# Designing an antibody Fv against a MoaD/ThiS family protein

The target is a MoaD/ThiS family protein from Myxococcia: MKIKVRLFGAFRNYGNGSLLEVELDPGATVAALREALRVHVKEPRLLSDSAFADETAVLIDAQVLRDGTTVAVLPPVCGG

The starting antibody Fv: VH: EVQLVQSGAEVKKPGESLNISCKASGYSFTSSWIAWVRQLPGKGLEWMGIIYPGNSGTRYSPSFQGQVTISADKSISTAYLQWRSLKASDSAVYYCARFEMRLLSLDLWGRGTLVTVSS VL: QSVLTQPPSVSGAPGQRVTISCAGSSSNIGGFSFYYWYQQLPGTAPKLLIYGNSYRDSGVPDRFSGSKSGTSASLAITGLQAEDEADYYCQSVEYDSGLVIVFGTGTKVTVL

Co-folded model of the target and the binder:
């Protein structure tokens, strides 16, 4: 399944126009997406401390993702 | 145990300096922001500013910019709120709170530090 | 600068439902809006009740519920109990040039 990621703050330059598409196994969680993003950012500690959100909620790591979902990734470092 | 322990109550005179502290324990101090919140007697909560101890990045509320200094010492897991010159209008309770970035929430609060400034 | 307006007070008898509104400029977290609710019992520090619009924090009874509609948020307390008499604050976050936290004006809940 494919997840669309919107990158914010310190991560905004690691995608194509602050966007990234991540392929995950069906039934993968937010925790799996967080782990998969490690190869795309230089500061994995910031990723561990980052918020993941959609239009309706701030997402917890145990939440199961659906194909084609868009997830915002918000690191604790906003500038840069 | 996960907690924020604030320094004790202060009685000060106008013009004196003050440094109050907030010591974190039971979690990774550098992984979350620490916010400072003022509560004037009988009034609501006012956000003063926030620090990310991981890189000491700080952000102040416009009302408090230049009025206080927020800092952290990673080696002792402690955040600080400092005044160079207190005013009587600074009499309040000051809370520190952890801003849990994963949930974007103030999920852990200190018990507050009562500051009384009187001539 | 964002302002979140709450009614100064609401009251209800034990067992009734009360609702606290929170209206004003919305949070802008990644283009989304999220609201948080805190309870402050007399003489104590605030305590997180609701995060991310509608999630209850650990140990919060299910008679507390949060919701959002557009740029406003609401906290409902059903089955009102004497221990619910407290001040309640909504809170939003702005995420752009830095983290900015905005508290609502506060609501005193009185149990009759």
């Amino acid at each position: 399944m494919k997840i669309k990621v919107r990158l914010f703050g310190a991560f905004r330059n690691y995608g194509n126009g602050s966007l990234l598409e991540v392929e995950l196994d069906p039934g993968a969680t937010v925790a799996a997406l967080r782990e998969a993003l490690r190869v795309h950012v230089k500061e994995p500690r910031l990723l561990s401390d980052s918020a993941f959100a959609d239009e309706t909620a701030v997402l917890i790591d145990a939440q199961v993702l659906r194909d084609g979902t868009t997830v915002a990734v918000l690191p604790p470092v906003c500038g840069g | 145990e996960v907690q924020l322990v604030q320094s004790g109550a202060e009685v000060k005179k106008p013009g004196e300096s003050l440094n109050i502290s907030c010591k974190a324990s039971g979690y990774s101090f550098t992984s979350s922001w620490i916010a400072w919140v003022r509560q004037l007697p009988g009034k609501g909560l006012e956000w003063m500013g926030i620090i990310y101890p991981g890189n000491s990045g700080t952000r102040y509320s416009p009302s408090f910019q230049g009025q206080v200094t927020i800092s952290a010492d990673k080696s002792i897991s402690t955040a600080y709120l400092q005044w160079r010159s207190l005013k009587a209008s600074d009499s309040a309770v000051y809370y520190c709170a952890r801003f849990e970035m994963r949930l974007l929430s103030l999920d852990l609060w200190g018990r507050g530090t009562l500051v009384t400034v009187s001539s | 600068q964002s302002v979140l307006t709450q009614p100064p007070s609401v009251s209800g008898a034990p067992g009734q439902r009360v609702t606290i509104s929170c209206a004003g400029s919305s949070s802008n977290i990644g283009g989304f809006s999220f609201y948080y609710w805190y309870q402050q019992l007399p003489g104590t520090a605030p305590k997180l009740l609701i995060y991310g619009n509608s999630y209850r924090d650990s140990g919060v009874p299910d008679r507390f519920s949060g919701s959002k509609s557009g740029t406003s948020a609401s906290l409902a307390i059903t089955g009102l109990q004497a221990e619910d008499e407290a001040d309640y604050y909504c809170q939003s976050v702005e995420y752009d040039s830095g983290l900015v936290i905005v508290f609502g004006t506060g609501t005193k809940v009185t149990v009759l």

Residues are numbered sequentially along each chain, not by an antibody scheme. All structures and outcomes are computed predictions, and real binding may differ.

## The site

The starting binder covers a largely nonpolar surface that includes target Phe8, Ala51, Ala53, Ala57, Val58 and the stretch from Leu74 to Cys78. The heavy chain gathers around target Pro76 and forms a salt bridge to target Asp61, while the light chain spans the region from target Phe8 to Val58. Each design below is made from the running best and compared with it.

## Design 1: heavy-chain Tyr52→Trp/Leu104→Asn

Heavy-chain Tyr52, in CDR-H2, rests against target Pro76 and Val77. Heavy-chain Leu104, in CDR-H3, covers target Ala51.

In our computational screen, the pair is predicted to weaken binding greatly, so the starting design stays. No reliable pose emerges. Asparagine may be too polar for the alanine contact, or tryptophan too bulky for its place.

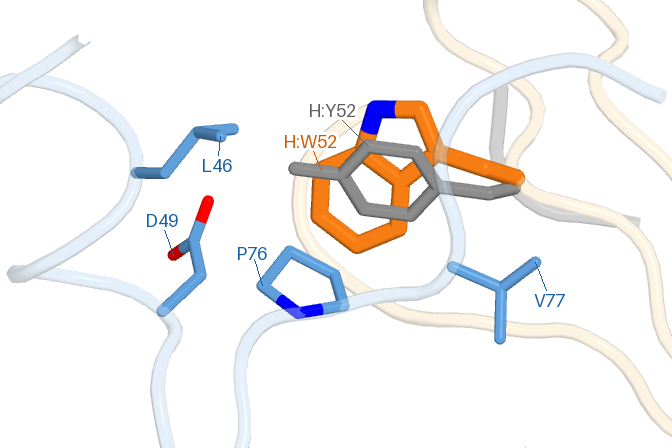
Heavy-chain Tyr52→Trp near target Pro76 and Val77, with the old side chain gray, the new one orange and target residues blue. Only one of the repeated predictions is pictured each time, with dashes for its possible hydrogen bonds; the description keeps to bonds found in a majority of the models.

## Design 2: heavy-chain Gly57→Val/Met101→Trp

Heavy-chain Gly57, in CDR-H2, has no stable contact. Heavy-chain Met101, in CDR-H3, lies against target Leu74 and Pro76.

There is reason to expect that these edits make binding stronger, and both enter the running best. Trp101 spreads over target Ser50, Ala51, Pro75, Pro76 and Val77 and hydrogen-bonds to the backbone of target Leu74. Val57 only grazes the target, and heavy-chain Tyr52 leaves target Pro76. The indole, offering a broad face and an NH donor, is the likelier contributor, though it is not tested alone.

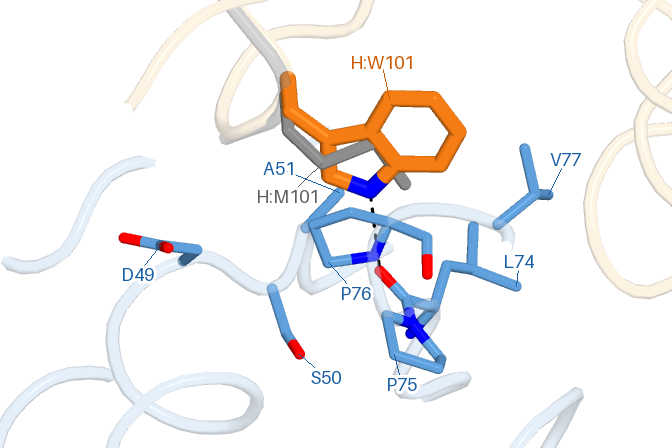
Heavy-chain Met101→Trp among target Ser50, Ala51 and Leu74 to Val77.

## Design 3: light-chain Tyr36→Lys/Gly52→Tyr

Light-chain Tyr36, in CDR-L1, brushes target Val58. Light-chain Gly52, in CDR-L2, skims target Thr56 to Val58.

The model output is impaired binding, and the edits are dropped. The new tyrosine meets target Val58 and Ile60, but light-chain Asn53 loses its hydrogen bond to the target Thr56 backbone. A large ring may hold the loop away, while Lys36 puts a charge beside nonpolar target Val58.

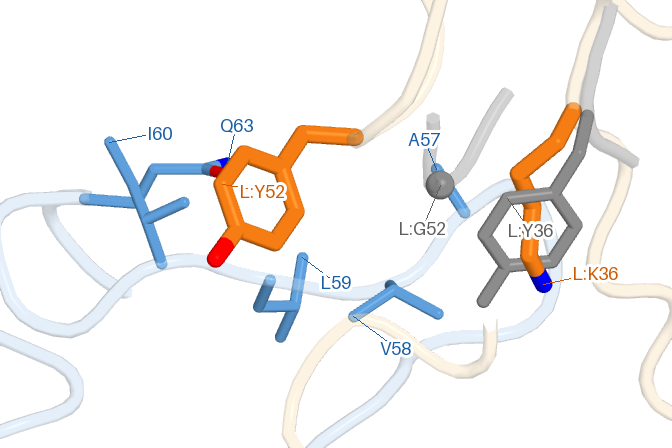
Light-chain Tyr36→Lys/Gly52→Tyr near target Val58 and Ile60, with the old binder laid onto the new pose.

## Design 4: heavy-chain Arg59→His and light-chain Tyr51→Phe/Tyr95→Arg

Heavy-chain Arg59 contacts target Gly80, and light-chain framework Tyr51 grazes target Ile60. Light-chain Tyr95, in CDR-L3, lies on target Leu74 and Val77 and hydrogen-bonds to the target Pro75 backbone.

In the model, these edits seem unfavorable to binding and are not kept. Phe51 settles against target Ile60, but His59 and Arg95 hold no steady contact. Losing the ring and hydroxyl of Tyr95 is a plausible cost.

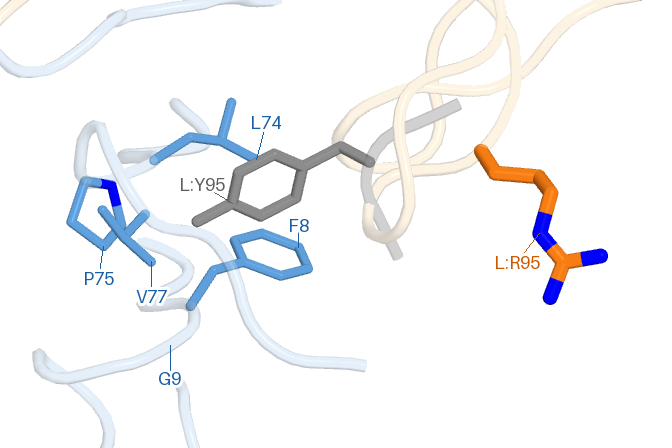
Light-chain Tyr95→Arg near target Phe8, Leu74, Pro75 and Val77.

## Design 5: heavy-chain Leu103→Tyr and light-chain Leu99→Val

Heavy-chain Leu103, in CDR-H3, sits against target Ile60. Light-chain Leu99, in CDR-L3, just reaches target Val77.

Under these edits, the interface is predicted to become weaker, so both leucines stay. The new residues touch the same partners as the old, leaving the decline unexplained.

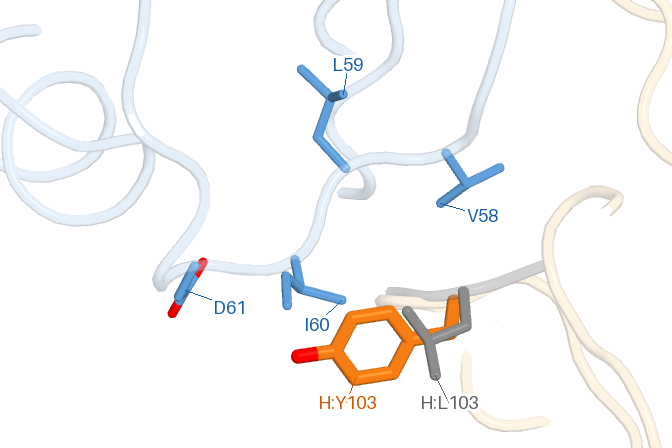
Heavy-chain Leu103→Tyr beside target Val58 to Asp61.

## Design 6: light-chain Tyr51→Phe/Gly52→Leu/Tyr95→Asn

Light-chain Tyr51 lightly touches target Ile60, and light-chain Gly52 skims target Thr56 to Val58. Light-chain Tyr95 holds target Leu74, Pro75 and Val77.

The binder is now expected to bind far less readily, and the edits are discarded. There is no dependable pose to inspect. Designs 3 and 4 suggest that crowding at position 52 and losing the ring at 95 may both contribute.

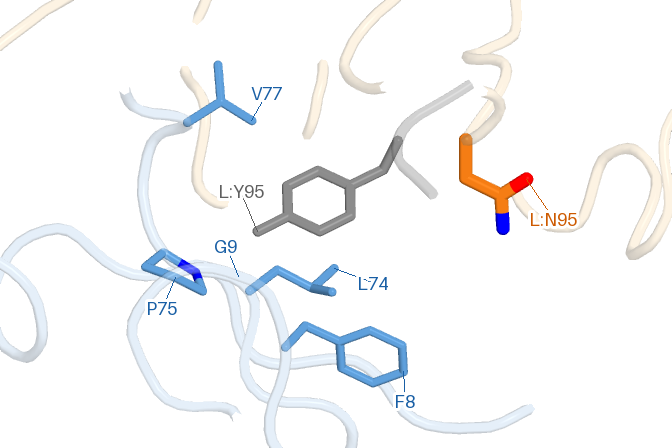
Light-chain Tyr95→Asn near target Leu74, Pro75 and Val77, with the variant laid onto the earlier design's pose.

## Design 7: light-chain Ser54→Ile/Tyr55→His/Ser97→Asp

Neither light-chain serine has a stable contact. Light-chain Tyr55, in CDR-L2, brushes target Ala57, Val58 and Gln63.

Our screen predicts that this set strengthens binding, and it joins the running best. Ile54 covers target Ala57, while His55 meets target Ile60 and hydrogen-bonds to the target Val58 backbone. Asp97 finds no steady partner, so a closer fit of CDR-L2 probably explains the gain.

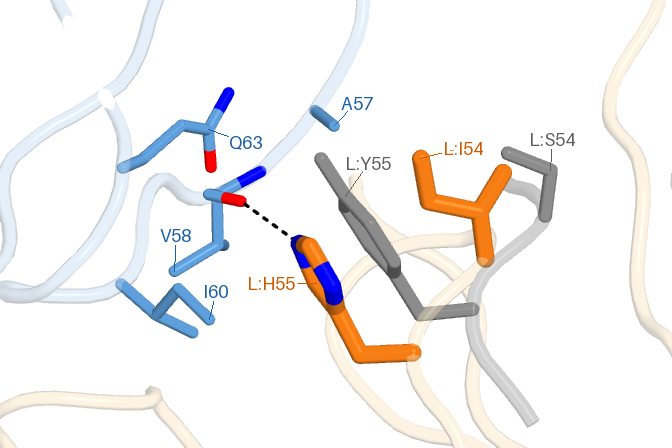
Light-chain Ser54→Ile/Tyr55→His near target Ala57, Val58, Ile60 and Gln63.

## Design 8: heavy-chain Arg102→Tyr and light-chain His55→Ser

Heavy-chain Arg102, in CDR-H3, forms a salt bridge with target Asp61, bonds to the target Ser48 backbone and lies against target Asp49 and the like-charged Arg34. Light-chain His55 holds target Val58 and Ile60.

There is reason to expect weaker binding, and neither edit is kept. Tyr102 contacts target Ile60 and bonds to the target Asp61 backbone, but cannot form a salt bridge. Ser55 loses histidine's hydrogen bond. Either loss could matter.

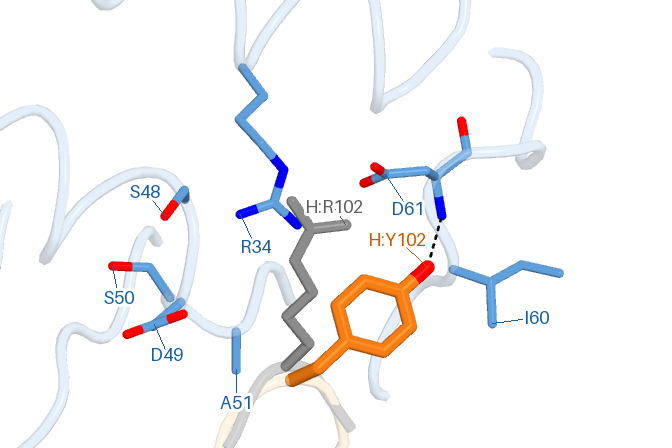
Heavy-chain Arg102→Tyr among target Arg34, Ser48, Asp49, Ile60 and Asp61.

## Design 9: heavy-chain Trp101→Met and light-chain Phe34→Leu/Gly98→Asp

Heavy-chain Trp101 engages target Ser50 and Leu74 to Val77. Light-chain Phe34, in CDR-L1, covers target Ala53, Ala57, Val58 and Leu74, and light-chain Gly98 grazes target Val77.

The model reports impaired binding, so the running best stands. Met101 keeps only target Pro76, Leu34 keeps target Ala57 and Val58, and Asp98 has no stable contact. Together with design 2, this points to the indole's packing and hydrogen bond as the likely loss.

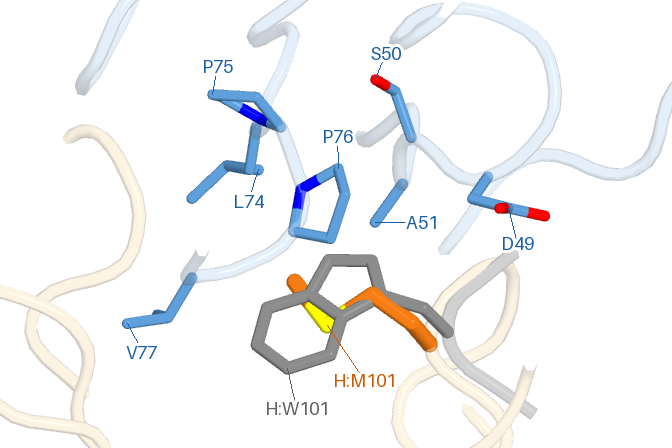
Heavy-chain Trp101→Met among target Ser50 and Leu74 to Val77.

## Design 10: heavy-chain Ser105→Lys and light-chain Phe34→Leu

Heavy-chain Ser105, in CDR-H3, has no steady partner. Light-chain Phe34 still covers target Ala53, Ala57, Val58 and Leu74.

Placed in the running best, the pair seems favorable to predicted binding and is carried forward. Leu34 gives up only target Leu74, while light-chain Phe32 gains target Ala53 and Thr70. The smaller leucine may let its neighbor settle. Lys105 makes no stable contact, although an indirect effect remains possible.

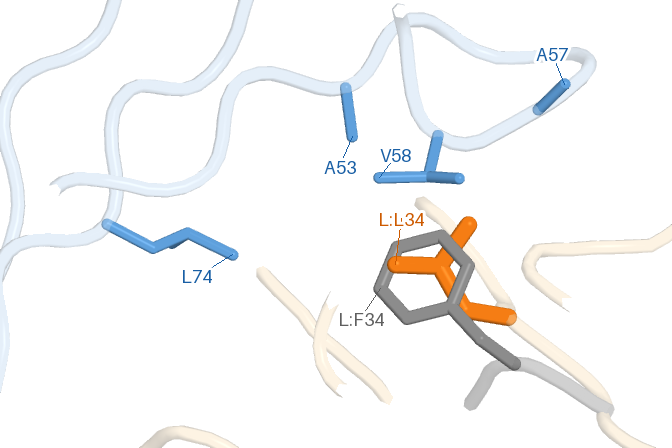
Light-chain Phe34→Leu near target Ala53, Ala57, Val58 and Leu74.

## Design 11: heavy-chain Val57→Ile and light-chain Phe32→Tyr/Tyr51→Val

Heavy-chain Val57 now contacts target Val77 and Cys78. Light-chain Phe32, in CDR-L1, lies across target Ala53 to Glu55, Thr70 and Ala72, and light-chain Tyr51 meets target Val58.

Under these edits, the modelled interface becomes neither clearly stronger nor weaker, and the running best stays. Ile57 shifts to target Cys78 and Gly79, Tyr32 keeps most of the old ring's partners, and Val51 just reaches target Val58. These positions appear fairly tolerant.

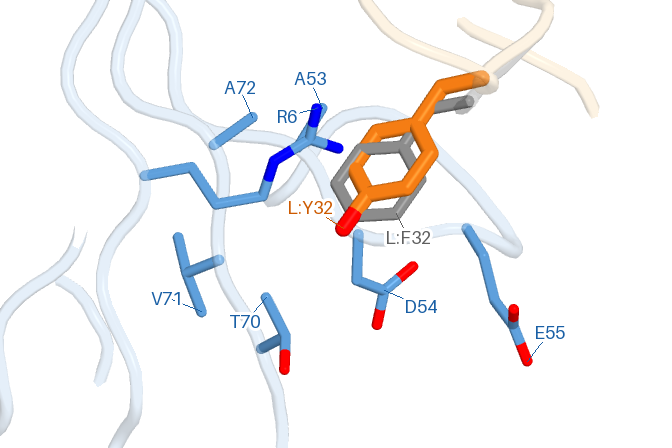
Light-chain Phe32→Tyr near target Ala53 to Glu55, Thr70 and Ala72.

## Design 12: heavy-chain Ile50→Val and light-chain Gly52→Asn

Heavy-chain Ile50, in CDR-H2, has no stable contact. Light-chain Gly52 now shares a backbone-to-backbone hydrogen bond with target Val58.

With these edits, the binder is predicted to bind far less readily, and both are dropped. Asn52 contacts target Ala57 and bonds to the target Val58 backbone, but contacts elsewhere with target Thr70, Val77 and Cys78 disappear. A side chain at 52 may disturb the close approach glycine allows, though Val50, still without a partner, could act indirectly.

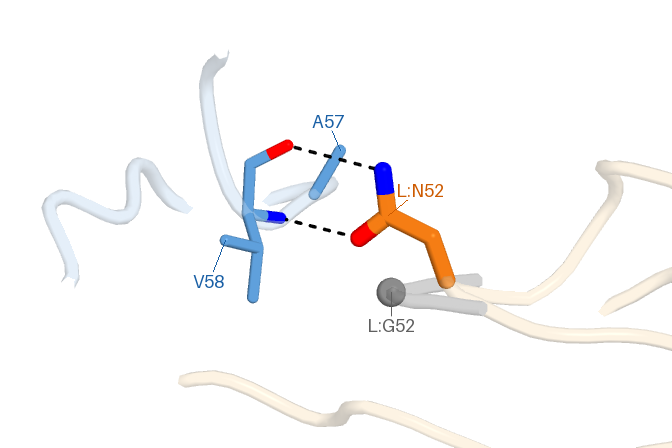
Light-chain Gly52→Asn beside target Ala57 and Val58.

## Design 13: light-chain Asn53→Asp/Ile54→Tyr/His55→Asp

Light-chain Asn53 and His55 bond to the backbones of target Thr56 and Val58, respectively. Light-chain Ile54 covers target Ala57.

There is reason to expect much weaker binding, and the set is rejected. Tyr54 meets target Thr56, but both hydrogen bonds vanish, as does that of light-chain Gly52. Aspartate side chains cannot donate to backbone carbonyls, and nearby target Glu55 may repel them.

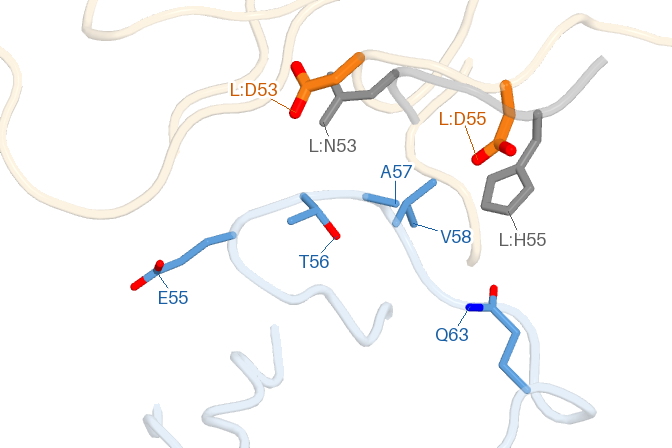
Light-chain Asn53→Asp/His55→Asp near target Glu55 to Val58.

## Design 14: heavy-chain Trp33→Met and light-chain Phe32→Asn/His55→Met

Heavy-chain Trp33, in CDR-H1, rests on target Pro76 and Val77. Light-chain Phe32 covers the patch around target Ala53 and Ala72, and light-chain His55 bonds to target Val58.

The model output is severely impaired binding, so nothing is kept. Met33 retains only target Val77, while Asn32 and Met55 make just glancing contacts. Losses in three separate loops probably add up.

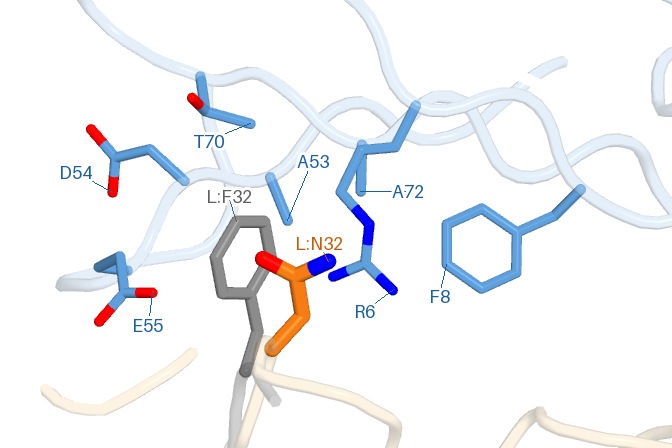
Light-chain Phe32→Asn near target Ala53 to Glu55 and Ala72.

## Design 15: light-chain Phe32→Leu/Leu34→Phe/Ile54→Leu

Light-chain Phe32 and Leu34 share target Ala53, while light-chain Leu34 and Ile54 share target Ala57.

These edits seem about inconsequential for predicted binding and are not adopted. Leu32 moves to target Phe8 and Leu74, Phe34 regains target Leu74, and Leu54 keeps target Ala57. Losses may offset this, including the contact of light-chain Ile29 with target Leu74 and the hydrogen bond of light-chain Lys68 to target Glu55.

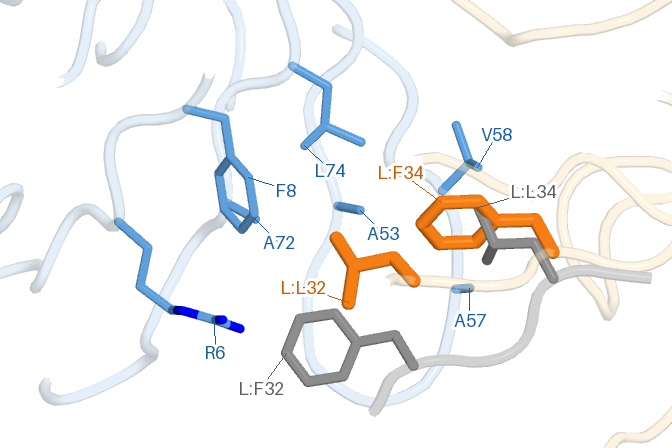
Light-chain Phe32→Leu/Leu34→Phe near target Phe8, Ala53 and Leu74, with the old binder laid onto the new pose.

## Design 16: heavy-chain Leu104→Glu and light-chain Tyr51→Lys/Tyr95→Phe

Heavy-chain Leu104 covers target Ala51, and light-chain Tyr51 covers target Val58. Light-chain Tyr95 contacts target Phe8, Gly9, Leu74 and Pro75, bonding to the proline's backbone.

Under these edits, the interface is expected to become far weaker, and they are discarded. The pose shifts, and Glu104 and Lys51 hold no steady contact. Phe95 keeps target Phe8 and Leu74 but loses the hydrogen bond. Charges facing nonpolar residues and the missing hydroxyl are all plausible causes.

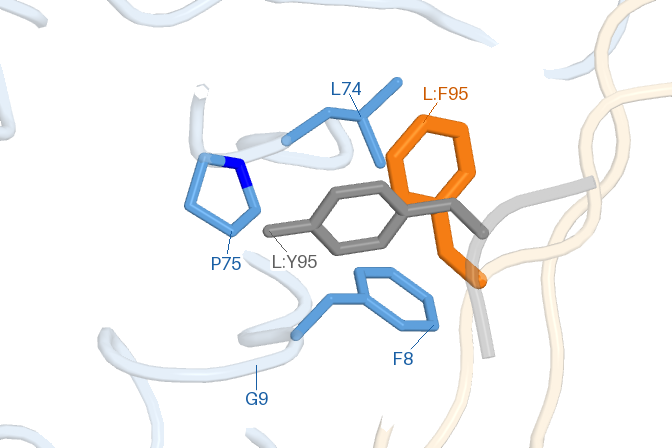
Light-chain Tyr95→Phe near target Phe8, Gly9, Leu74 and Pro75.

## Design 17: light-chain Gly31→Ala/Phe32→Val/Gly98→Asp

Light-chain Gly31 has no stable contact, and light-chain Phe32 spans target Ala53 to Glu55, Thr70 and Ala72. Light-chain Gly98, in CDR-L3, grazes target Val77.

In our screen, this set is predicted to strengthen binding and becomes the running best. Val32 moves onto target Phe8 and Leu74, while Ala31 and Asp98 add no direct contact. Light-chain Asp96 gains a salt bridge to target Arg12, and light-chain Asp97 bonds to the target Gly9 backbone. Design 15 makes a similar move at position 32, with the same losses at light-chain Ile29 and Lys68, so these CDR-L3 contacts may make the difference.

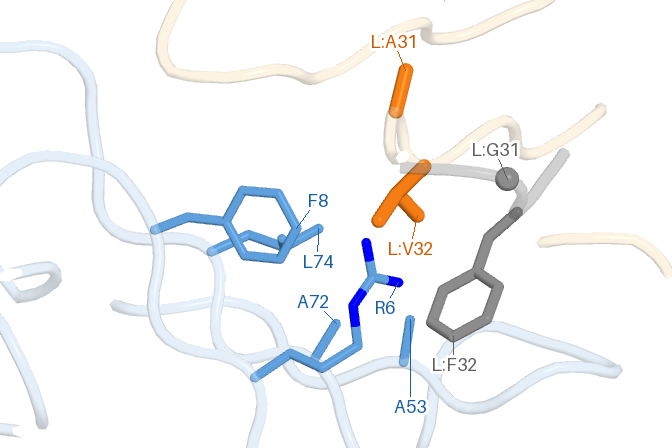
Light-chain Gly31→Ala/Phe32→Val near target Phe8, Ala72 and Leu74, with the old binder laid onto the new pose.

## The overall best design

Design 17 is the overall best, with a confidently modelled interface and far better predicted binding than the start. It carries heavy-chain Gly57→Val/Met101→Trp/Ser105→Lys and light-chain Gly31→Ala/Phe32→Val/Phe34→Leu/Ser54→Ile/Tyr55→His/Ser97→Asp/Gly98→Asp.

Its sequence: VH: EVQLVQSGAEVKKPGESLNISCKASGYSFTSSWIAWVRQLPGKGLEWMGIIYPGNSVTRYSPSFQGQVTISADKSISTAYLQWRSLKASDSAVYYCARFEWRLLKLDLWGRGTLVTVSS VL: QSVLTQPPSVSGAPGQRVTISCAGSSSNIGAVSLYYWYQQLPGTAPKLLIYGNIHRDSGVPDRFSGSKSGTSASLAITGLQAEDEADYYCQSVEYDDDLVIVFGTGTKVTVL

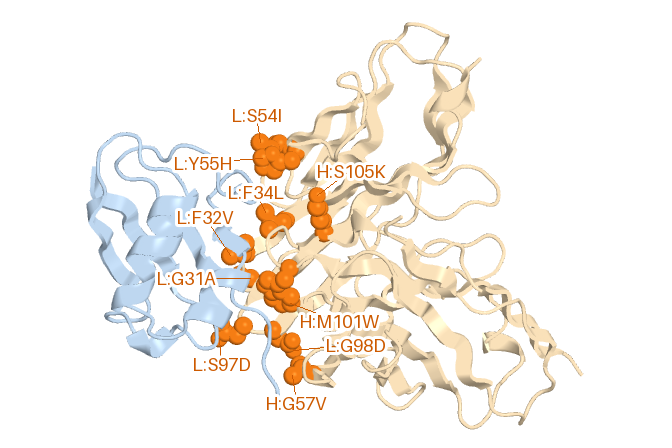
The final complex, with the target pale blue, the binder pale orange and side chains that differ from the start as orange spheres.

## What this target wants from a binder

The predictions favor nonpolar packing combined with hydrogen bonds to the target's backbone, although grouped edits make each position's role an inference. Heavy-chain Trp101 and light-chain Tyr95 do both jobs along target Leu74 to Val77, each with an aromatic ring bearing a donor. Heavy-chain Trp33 adds packing beside them.

Along target Thr56 to Val58, the favored light chain has glycine at 52, donors such as asparagine and histidine at 53 and 55, and an aliphatic residue at 54. Nonpolar side chains also suit light-chain 32 and 34, and leucines suit heavy-chain 103 and 104. Charges are favored where they find partners: heavy-chain Arg102 with target Asp61, and light-chain Asp96 and Asp97 with target Arg12.

The predictions argue against adding a side chain at light-chain 52, placing acids in CDR-L2, removing the central aromatic rings or their donors, and setting polar or charged groups against target Ala51 or charges against target Val58.